Substitutions in a nanobody against a Pseudomonas CdiI immunity protein

The target was a CdiI immunity protein domain-containing protein from Pseudomonas.

Target sequence: MKRNPEYFVLRGLLFLFDIENTRDDEREKTIVSKNVNDKEELTELFEVLMRPEFLSYTEPERQWCIDTLKYYLEVGDDFDAVFKKITTYFDEDVADQRQFMQVLLECLVKYQLEVSKD

Starting nanobody, numbered sequentially rather than by an antibody scheme: QVQLQESGGGLVQAGGSLRLSCAASGSISSLNQVGWYRQAPGKLRELVAAIVFKRYQYYADSVKGRFTISRDNAKNTVYLQMNSLKAEDTAVYYCNAAQFTGYSDTEYWGQGTQVTVSS

The two are predicted to dock like this:
């Protein structure tokens, strides 16, 4: 098996926000406190919750996540296969799924570059 | 370098349960992905369940809520607990694992174990 782009890779990244994740009152409060449809607030949410999780992955796993996001964005995917399969703590539904994923990609690339400089 | 061997397959009536085991000849704690695929005659092999990113458990829609993947790193064994089995679960089940390196990925496959669900 190669590290192929797969929808489950993206669902794995978003599992952090999924109601089926282990219970954590502070994480859940943080999630509901941000408007995921506001780019600045979404970026802040990713900084607080996604960054530590993503950096705990091995470097090849991090690259697999980034490559998967790039692939689906490049081919014009609408990400319905991802979002319709998860239920999140987000206070509002994600209105523009492609924009959400573009912000996520930008953040992950930034985090990857920052860890590489260390 | 890792060899995988499945066991626990067999014939079971619909609604029944089976637990598949996958014994590894080496440590599974360093593997980036462990999982189960299945292939029914005349169909493509499909991913049934996997553990990735250390702990994220993926399930195909057709088995979600009925199957549970787990692993025991001390025993170097991966499990698939299959409950509420249906005829459409009939297939050969393959254990699969992957180790990702910086320049090359290594993939391991078991030989498969038959699961047959009768009505």
């Amino acid at each position: 098996m190669k590290r192929n782009p797969e929808y489950f890779v993206l669902r794995g990244l978003l599992f952090l926000f999924d109601i089926e994740n282990t219970r954590d009152d502070e994480r859940e409060k943080t999630i509901v406190s941000k408007n995921v449809n506001d780019k600045e607030e979404l970026t802040e949410l990713f900084e607080v919750l996604m960054r530590p999780e993503f950096l705990s992955y091995t470097e090849p796993e991090r690259q697999w996540c980034i490559d998967t996001l790039k692939y689906y964005l490049e081919v014009g995917d609408d990400f319905d296969a991802v979002f319709k399969k998860i239920t999140t703590y987000f206070d509002e539904d994600v209105a523009d799924q492609r924009q959400f994923m573009q912000v996520l990609l930008e953040c992950l690339v930034k985090y990857q570059l920052e860890v590489s400089k260390d | 370098q890792v060899q995988l061997q499945e066991s626990g397959g067999g014939l079971v009536q619909a609604g029944g349960s089976l637990r598949l085991s996958c014994a590894a000849s080496g440590s599974i704690s360093s593997l980036n992905q462990v999982g189960w695929y299945r292939q029914a005659p005349g169909k493509l092999r499909e991913l049934v369940a996997a553990i990735v990113f250390k702990r994220y458990q993926y399930y195909a829609d057709s088995v979600k809520g009925r199957f549970t993947i787990s692993r025991d790193n001390a025993k170097n064994t991966v499990y698939l607990q299959m409950n509420s089995l249906k005829a459409e679960d009939t297939a050969v089940y393959y254990c699969n694992a992957a180790q990702f390196t910086g320049y090359s990925d290594t993939e391991y496959w078991g030989q498969g174990t038959q699961v047959t669900v009768s009505s």

Every structure and outcome here came from comparing computed models of the complex, and none was measured.

1. The variant with arginine in place of Lys54 in CDR2 and glutamate in place of Asp105 in CDR3 was predicted to bind more tightly than the starting design. Position 54 traded a hydrogen bond to the backbone of target Ser56 for packing against that residue. The longer Glu105 kept the salt bridge to target Arg3, which also gained a hydrogen bond from binder Gln33. Neither substitution could be credited alone, and the pair became the current lead.

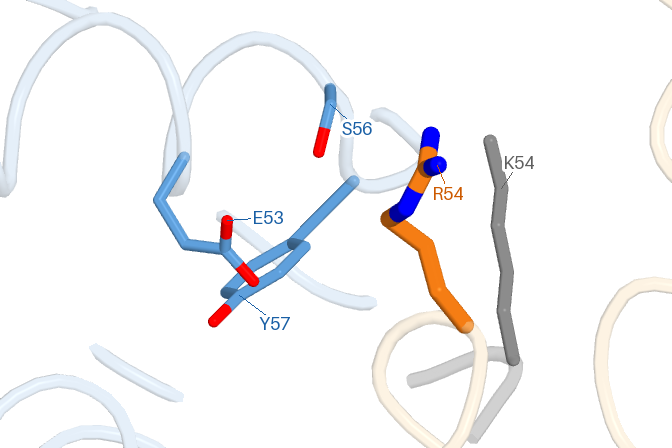
Arginine (orange) in place of Lys54 (gray), with target Glu53, Ser56 and Tyr57 in blue. Only one of the repeated predictions is pictured each time, with dashes for its possible hydrogen bonds; the text goes by what most predictions agree on, which may be fewer bonds.

2. Serine in place of Thr101 with aspartate in place of Gly102, both in CDR3, was one to drop: predicted binding was far worse. Neither original residue had a steady contact. Ser101 only grazed target Pro60, while Asp102 brought its negative charge near target Glu59, and binder Gln33 lost its hydrogen bond to target Arg3. Repulsion may have contributed, though the two substitutions were not separated here.

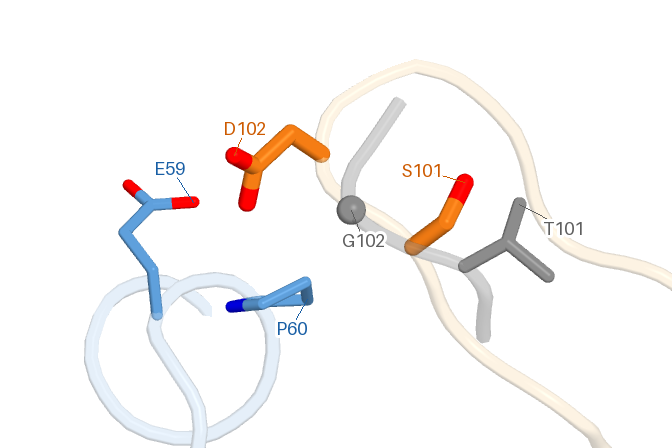
Aspartate for Gly102 and serine for Thr101 near target Glu59 and Pro60, with the old binder laid onto the new pose.

3. With glutamate in place of Tyr58 in CDR2 and leucine in place of Phe100 in CDR3, predicted binding went down. Glu58 still lay against target Phe8 and added a salt bridge to target Arg11, while position 100 moved from target Thr58 and Pro60 to Pro60 and Glu61. The whole pose shifted, and target Glu61 gained a salt bridge from binder Arg54 but lost a backbone hydrogen bond from binder Phe53. The new charge pairs apparently did not repay the rearrangement.

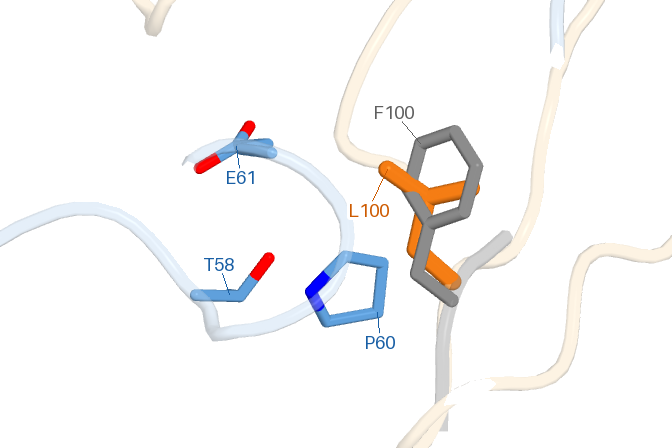
Leucine for Phe100 near target Thr58, Pro60 and Glu61, with the old binder laid onto the new pose.

4. The variant with glycine in place of Ser104 in CDR3 was predicted to bind far less tightly than the current lead. Ser104 had made no lasting contact, yet without it the binder could not be placed reliably. Glycine frees the backbone, so the loop may have lost a shape it needed.

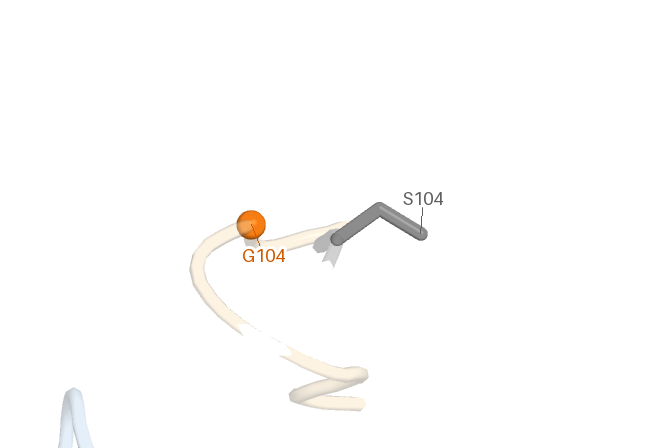
Glycine for Ser104, with no target residue close enough to draw.

5. Alanine in place of Gln33 in CDR1 was discarded, with far worse modelled binding. The glutamine had hydrogen-bonded to target Arg3 and Glu61 and rested against the latter. Alanine, short and nonpolar, kept none of this, and binder Val52 and Glu107 also lost contacts with target Met1. The amide probably helped hold the target's N-terminal segment against the binder.

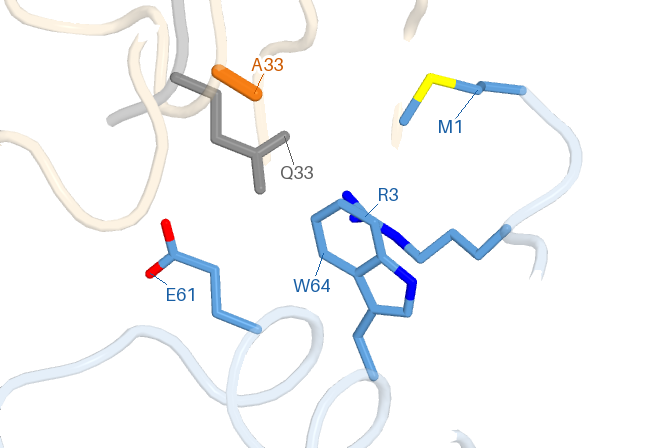
Alanine for Gln33, with target Met1, Arg3, Glu61 and Trp64.

6. When aspartate in place of Gly102 was tried alone, predicted binding fell sharply, so the loss in trial 2 could arise without Ser101. Neither glycine nor aspartate touched the target steadily, which made direct repulsion an incomplete explanation. Binder Gln33 again lost its hydrogen bond to target Arg3, suggesting an indirect effect on how the binder sat.

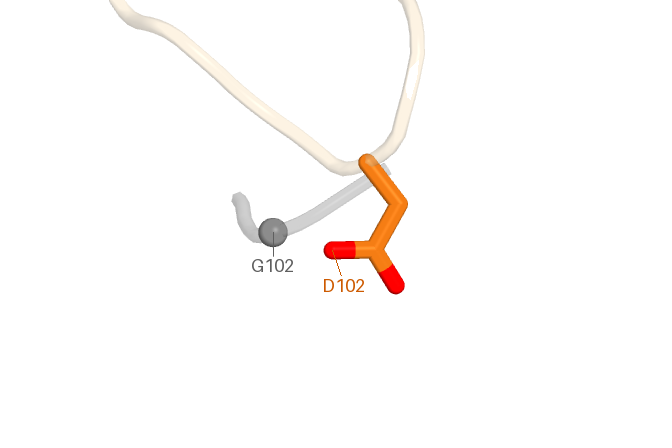
Aspartate for Gly102, with the old binder laid onto the new pose and no target residue near enough to draw.

7. The CDR2 variant with glutamine in place of Ala50, isoleucine in place of Val52 and tryptophan in place of Phe53 was predicted to bind far less tightly. Ala50 and Val52 had lain by target Met1, and Phe53 had nestled among target Val9, Gly12, Tyr57, Glu61, Trp64 and Cys65. No dependable pose remained. All three replacements were larger, so crowding was plausible, though none could be blamed individually.

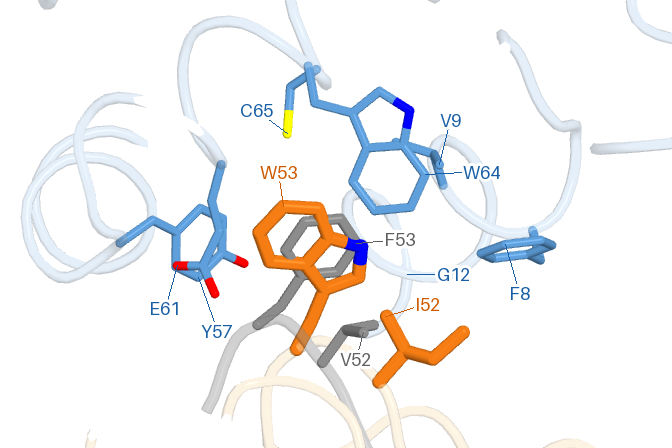
Tryptophan for Phe53 and isoleucine for Val52, with target Phe8, Val9, Gly12, Tyr57, Glu61, Trp64 and Cys65.

8. Valine in place of Phe53 with glutamine in place of Tyr56 was set aside, its computed binding far worse. Phe53 had filled its pocket, and Tyr56 had covered Arg11, Gly12 and Phe15 on a target helix. With both rings gone, the binder found no convincing position, probably because a small branched side chain and a polar one could not supply the same broad packing surface.

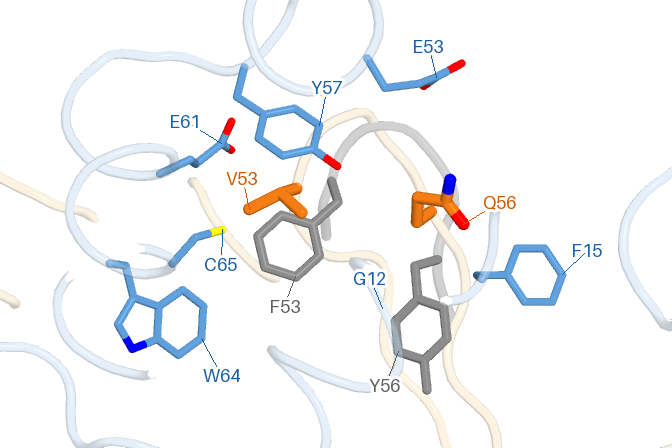
Valine for Phe53 and glutamine for Tyr56, with target residues including Gly12, Phe15, Tyr57 and Trp64.

9. With proline in place of Arg54, predicted binding dropped steeply. Arginine had merely leaned on target Ser56, yet the variant's placement became uncertain. Proline restricts the backbone and lacks an amide hydrogen, so it may have distorted CDR2 right beside binder Phe53.

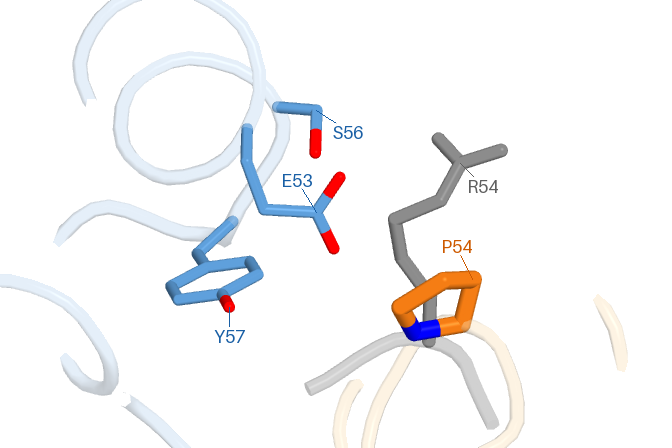
Proline for Arg54 near target Glu53, Ser56 and Tyr57, with the variant laid onto the earlier pose.

10. The variant with glutamate in place of Tyr58, leucine in place of Phe100 and aspartate in place of Gly102 was predicted to bind more tightly, and became the current lead. Glu58 kept the packing on target Phe8 and formed salt bridges with target Arg11 and Lys85. Leu100 lay against target Arg3 and Glu61, its backbone hydrogen-bonded to target Thr58. Asp102, unlike the glycine, bonded to the backbone of target Glu59. These same substitutions had lost when split between trials 3 and 6, so their value depended on one another. Perhaps the first two repositioned the binder so that the aspartate could find a partner.

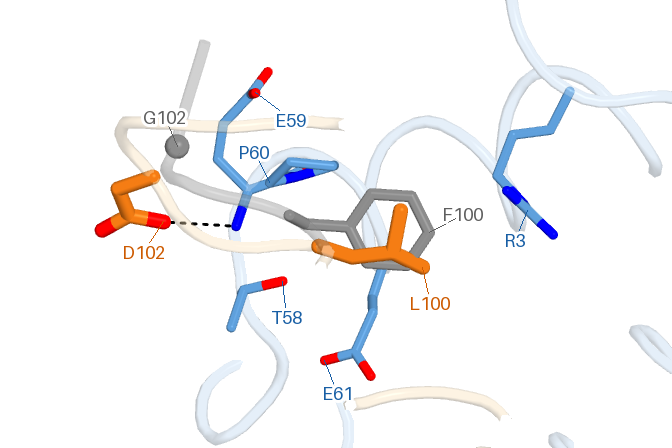
Leucine for Phe100 and aspartate for Gly102 near target Arg3 and Thr58 to Glu61, with the old binder laid onto the new pose.

11. Serine in place of Asn32 in CDR1 was a keeper, with better predicted binding, and joined the current lead. Asparagine had only brushed target Thr58 and Glu61, whereas serine sat against Glu61 and hydrogen-bonded to it. The compact hydroxyl seemed to suit that carboxylate and let nearby residues settle: binder Phe53 gained packing on target Trp64, and binder Tyr56 a hydrogen bond to target Arg11. Binder Gln33 moved from target Trp64 to Phe8.

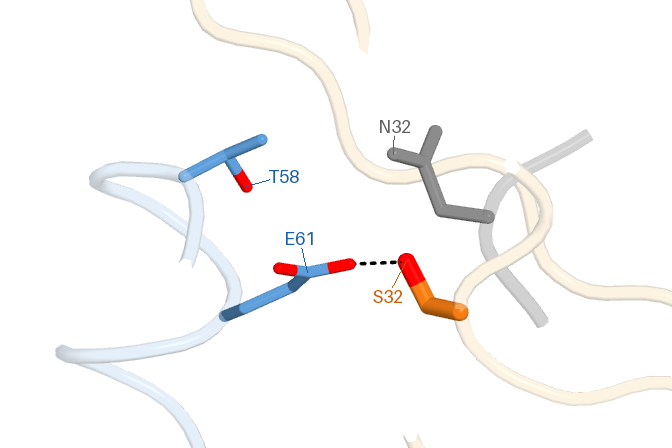
Serine for Asn32, with target Thr58 and Glu61.

12. With asparagine in place of Glu58 and aspartate in place of Glu105, modelled binding went down. Asn58 still touched target Phe8, but offered only a hydrogen bond to target Arg11 where glutamate had paired with both Arg11 and Lys85. Position 105 exchanged packing on target Met1 and Pro60 for a salt bridge to target Arg3. The lost charge at 58 was a likely cause, though not tested alone.

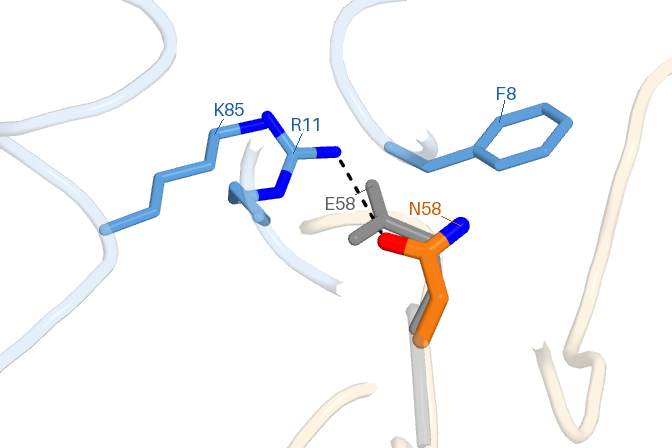
Asparagine for Glu58, with target Phe8, Arg11 and Lys85.

13. The variant with lysine in place of Gln57, leucine in place of Gln99 and serine in place of Thr101 was predicted to bind about as tightly as the current lead, which stayed unchanged. Position 57 in CDR2 and position 99 in CDR3 had no steady contact before or after, and position 101 still only skimmed target Thr58 and Pro60. These side chains appeared peripheral.

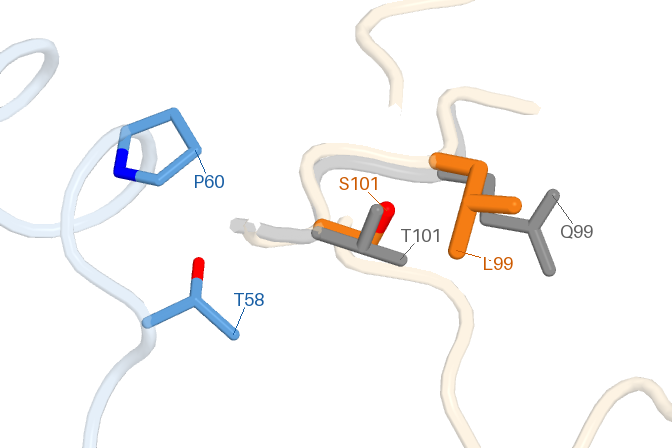
Serine for Thr101 and leucine for Gln99, with target Thr58 and Pro60.

14. Serine in place of Thr101, on its own, brought no predicted gain or loss and was not kept. Removing the methyl group left the faint contact with target Thr58 and Pro60 intact. Binder Tyr56 lost its hydrogen bond to target Arg11, which suggested that this bond mattered little.

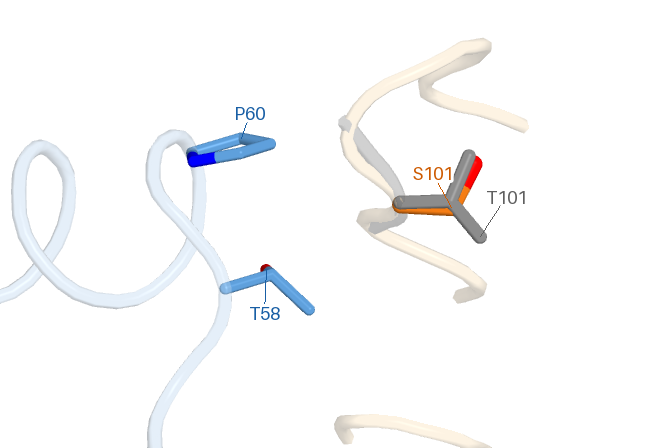
Serine for Thr101, with target Thr58 and Pro60.

15. With lysine in place of Arg55, histidine in place of Tyr56 and tryptophan in place of Tyr59, all in CDR2, predicted binding stayed put, as did the current lead. Lys55 preserved the packing on target Phe15 and the salt bridge to target Glu53. His56 covered target Arg11, Gly12 and Phe15, though without tyrosine's hydrogen bond, and position 59 still reached target Lys85 through its backbone. Conserving charge and ring character seemed sufficient.

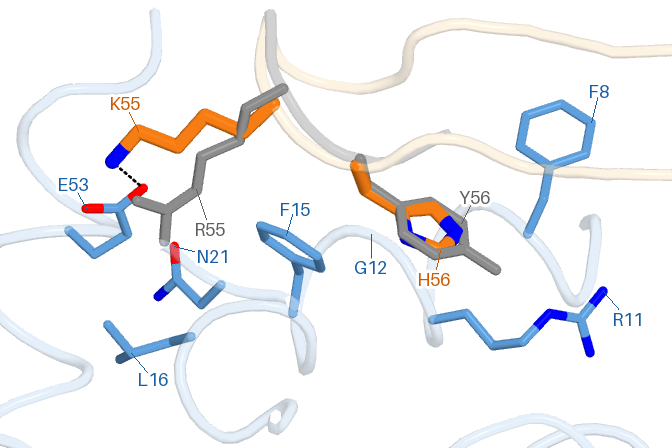
Histidine for Tyr56 and lysine for Arg55, with target residues including Arg11, Gly12, Phe15 and Glu53.

16. The variant with isoleucine in place of Leu100 was predicted to bind far less tightly. Isoleucine still met target Arg3, Pro60 and Trp64, but lost the packing on target Glu61 and the backbone hydrogen bond to target Thr58. The two residues are isomers, so shape was the likely issue: branching next to the backbone may have kept CDR3 from seating closely.

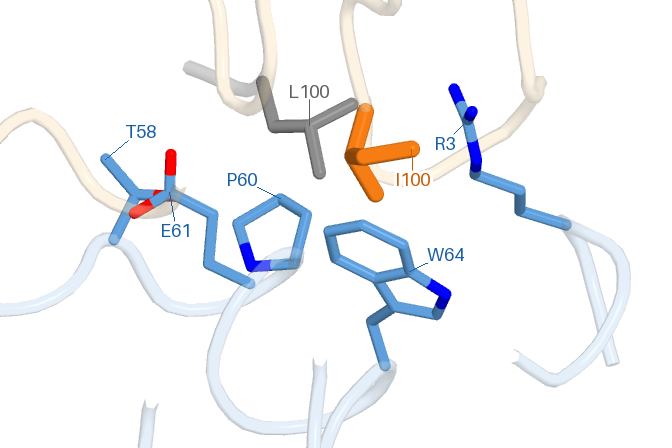
Isoleucine for Leu100, with target Arg3, Thr58, Pro60, Glu61 and Trp64.

17. Leucine in place of Arg54 with lysine in place of Asp102 was dropped for worse predicted binding. Arg54 had formed a salt bridge with target Glu61, and Asp102 a hydrogen bond to the backbone of target Glu59. Neither replacement held a contact, even though lysine brought a positive charge to a loop facing acidic target residues. Either loss could have accounted for the decline.

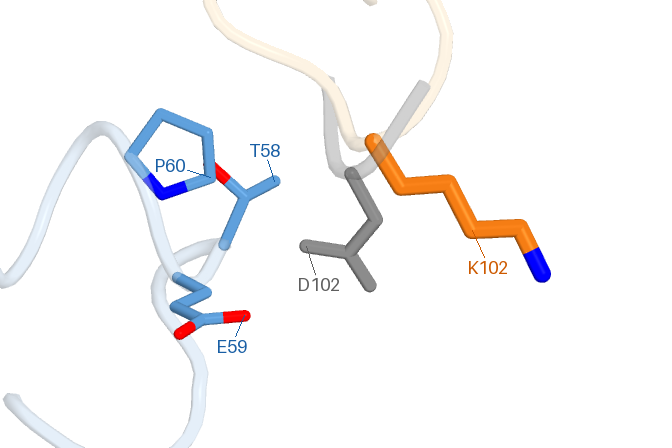
Lysine for Asp102, with target Thr58, Glu59 and Pro60.

18. With glutamate in place of Tyr56, computed binding went far down. Glutamate still lay on target Arg11, Gly12 and Phe15, but lost the hydrogen bond to Arg11 and formed no salt bridge instead. That bond had seemed dispensable in trials 14 and 15, so the likelier cost was putting a charged group where a flat ring had covered a largely nonpolar patch.

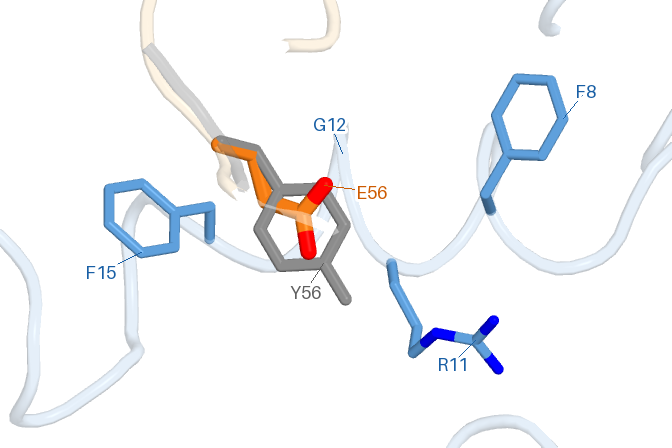
Glutamate for Tyr56, with target Phe8, Arg11, Gly12 and Phe15.

19. The variant with phenylalanine in place of Arg55, tryptophan in place of Tyr56 and valine in place of Thr101 was predicted to bind less tightly. Phe55 touched target Phe15 and Arg23 but gave up the salt bridge to target Glu53. Trp56 extended its packing to target Ile86, Val101 stayed marginal, and binder Glu58 and Tyr59 both let go of target Lys85. The added nonpolar surface apparently did not make up for the lost polar contacts.

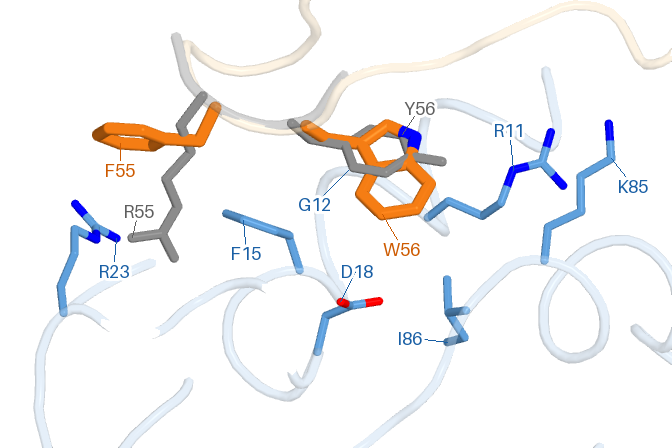
Tryptophan for Tyr56 and phenylalanine for Arg55, with target residues including Arg11, Phe15, Arg23, Lys85 and Ile86.

The best design overall came from trial 11 and carried Ser32, Arg54, Glu58, Leu100, Asp102 and Glu105. Its interface was modelled with confidence, and it was predicted to bind far better than the starting nanobody.

Final sequence: QVQLQESGGGLVQAGGSLRLSCAASGSISSLSQVGWYRQAPGKLRELVAAIVFRRYQEYADSVKGRFTISRDNAKNTVYLQMNSLKAEDTAVYYCNAAQLTDYSETEYWGQGTQVTVSS

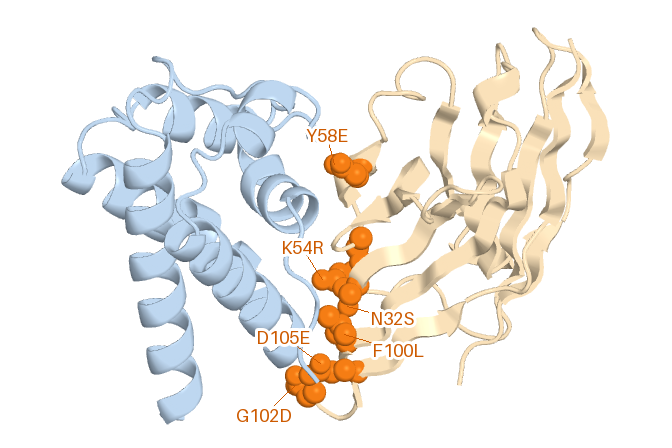
The final complex, with the target pale blue, the binder pale orange and side chains that differ from the start as orange spheres.

The predictions favored an aromatic core in CDR2, with Phe53 in the pocket lined by target Val9, Tyr57, Trp64 and Cys65, and a ring at 56, tyrosine or possibly histidine, over target Gly12 and Phe15. Around it they favored matched charges: arginine at 54 for target Glu61, arginine or lysine at 55 for target Glu53, and glutamate at 58 for target Arg11 and Lys85. In CDR1 they preferred serine at 32 against target Glu61 and glutamine at 33, which ended up against target Phe8. In CDR3, leucine at 100 and aspartate at 102 helped as a set with Glu58, while binder positions 57, 99 and 101 tolerated some change.

The predictions disfavored isoleucine at 100, glutamate at 56, alanine at 33, proline at 54 and glycine at 104. They also went against combinations that resized Phe53 or gave up the charges at binder positions 54, 55 or 58.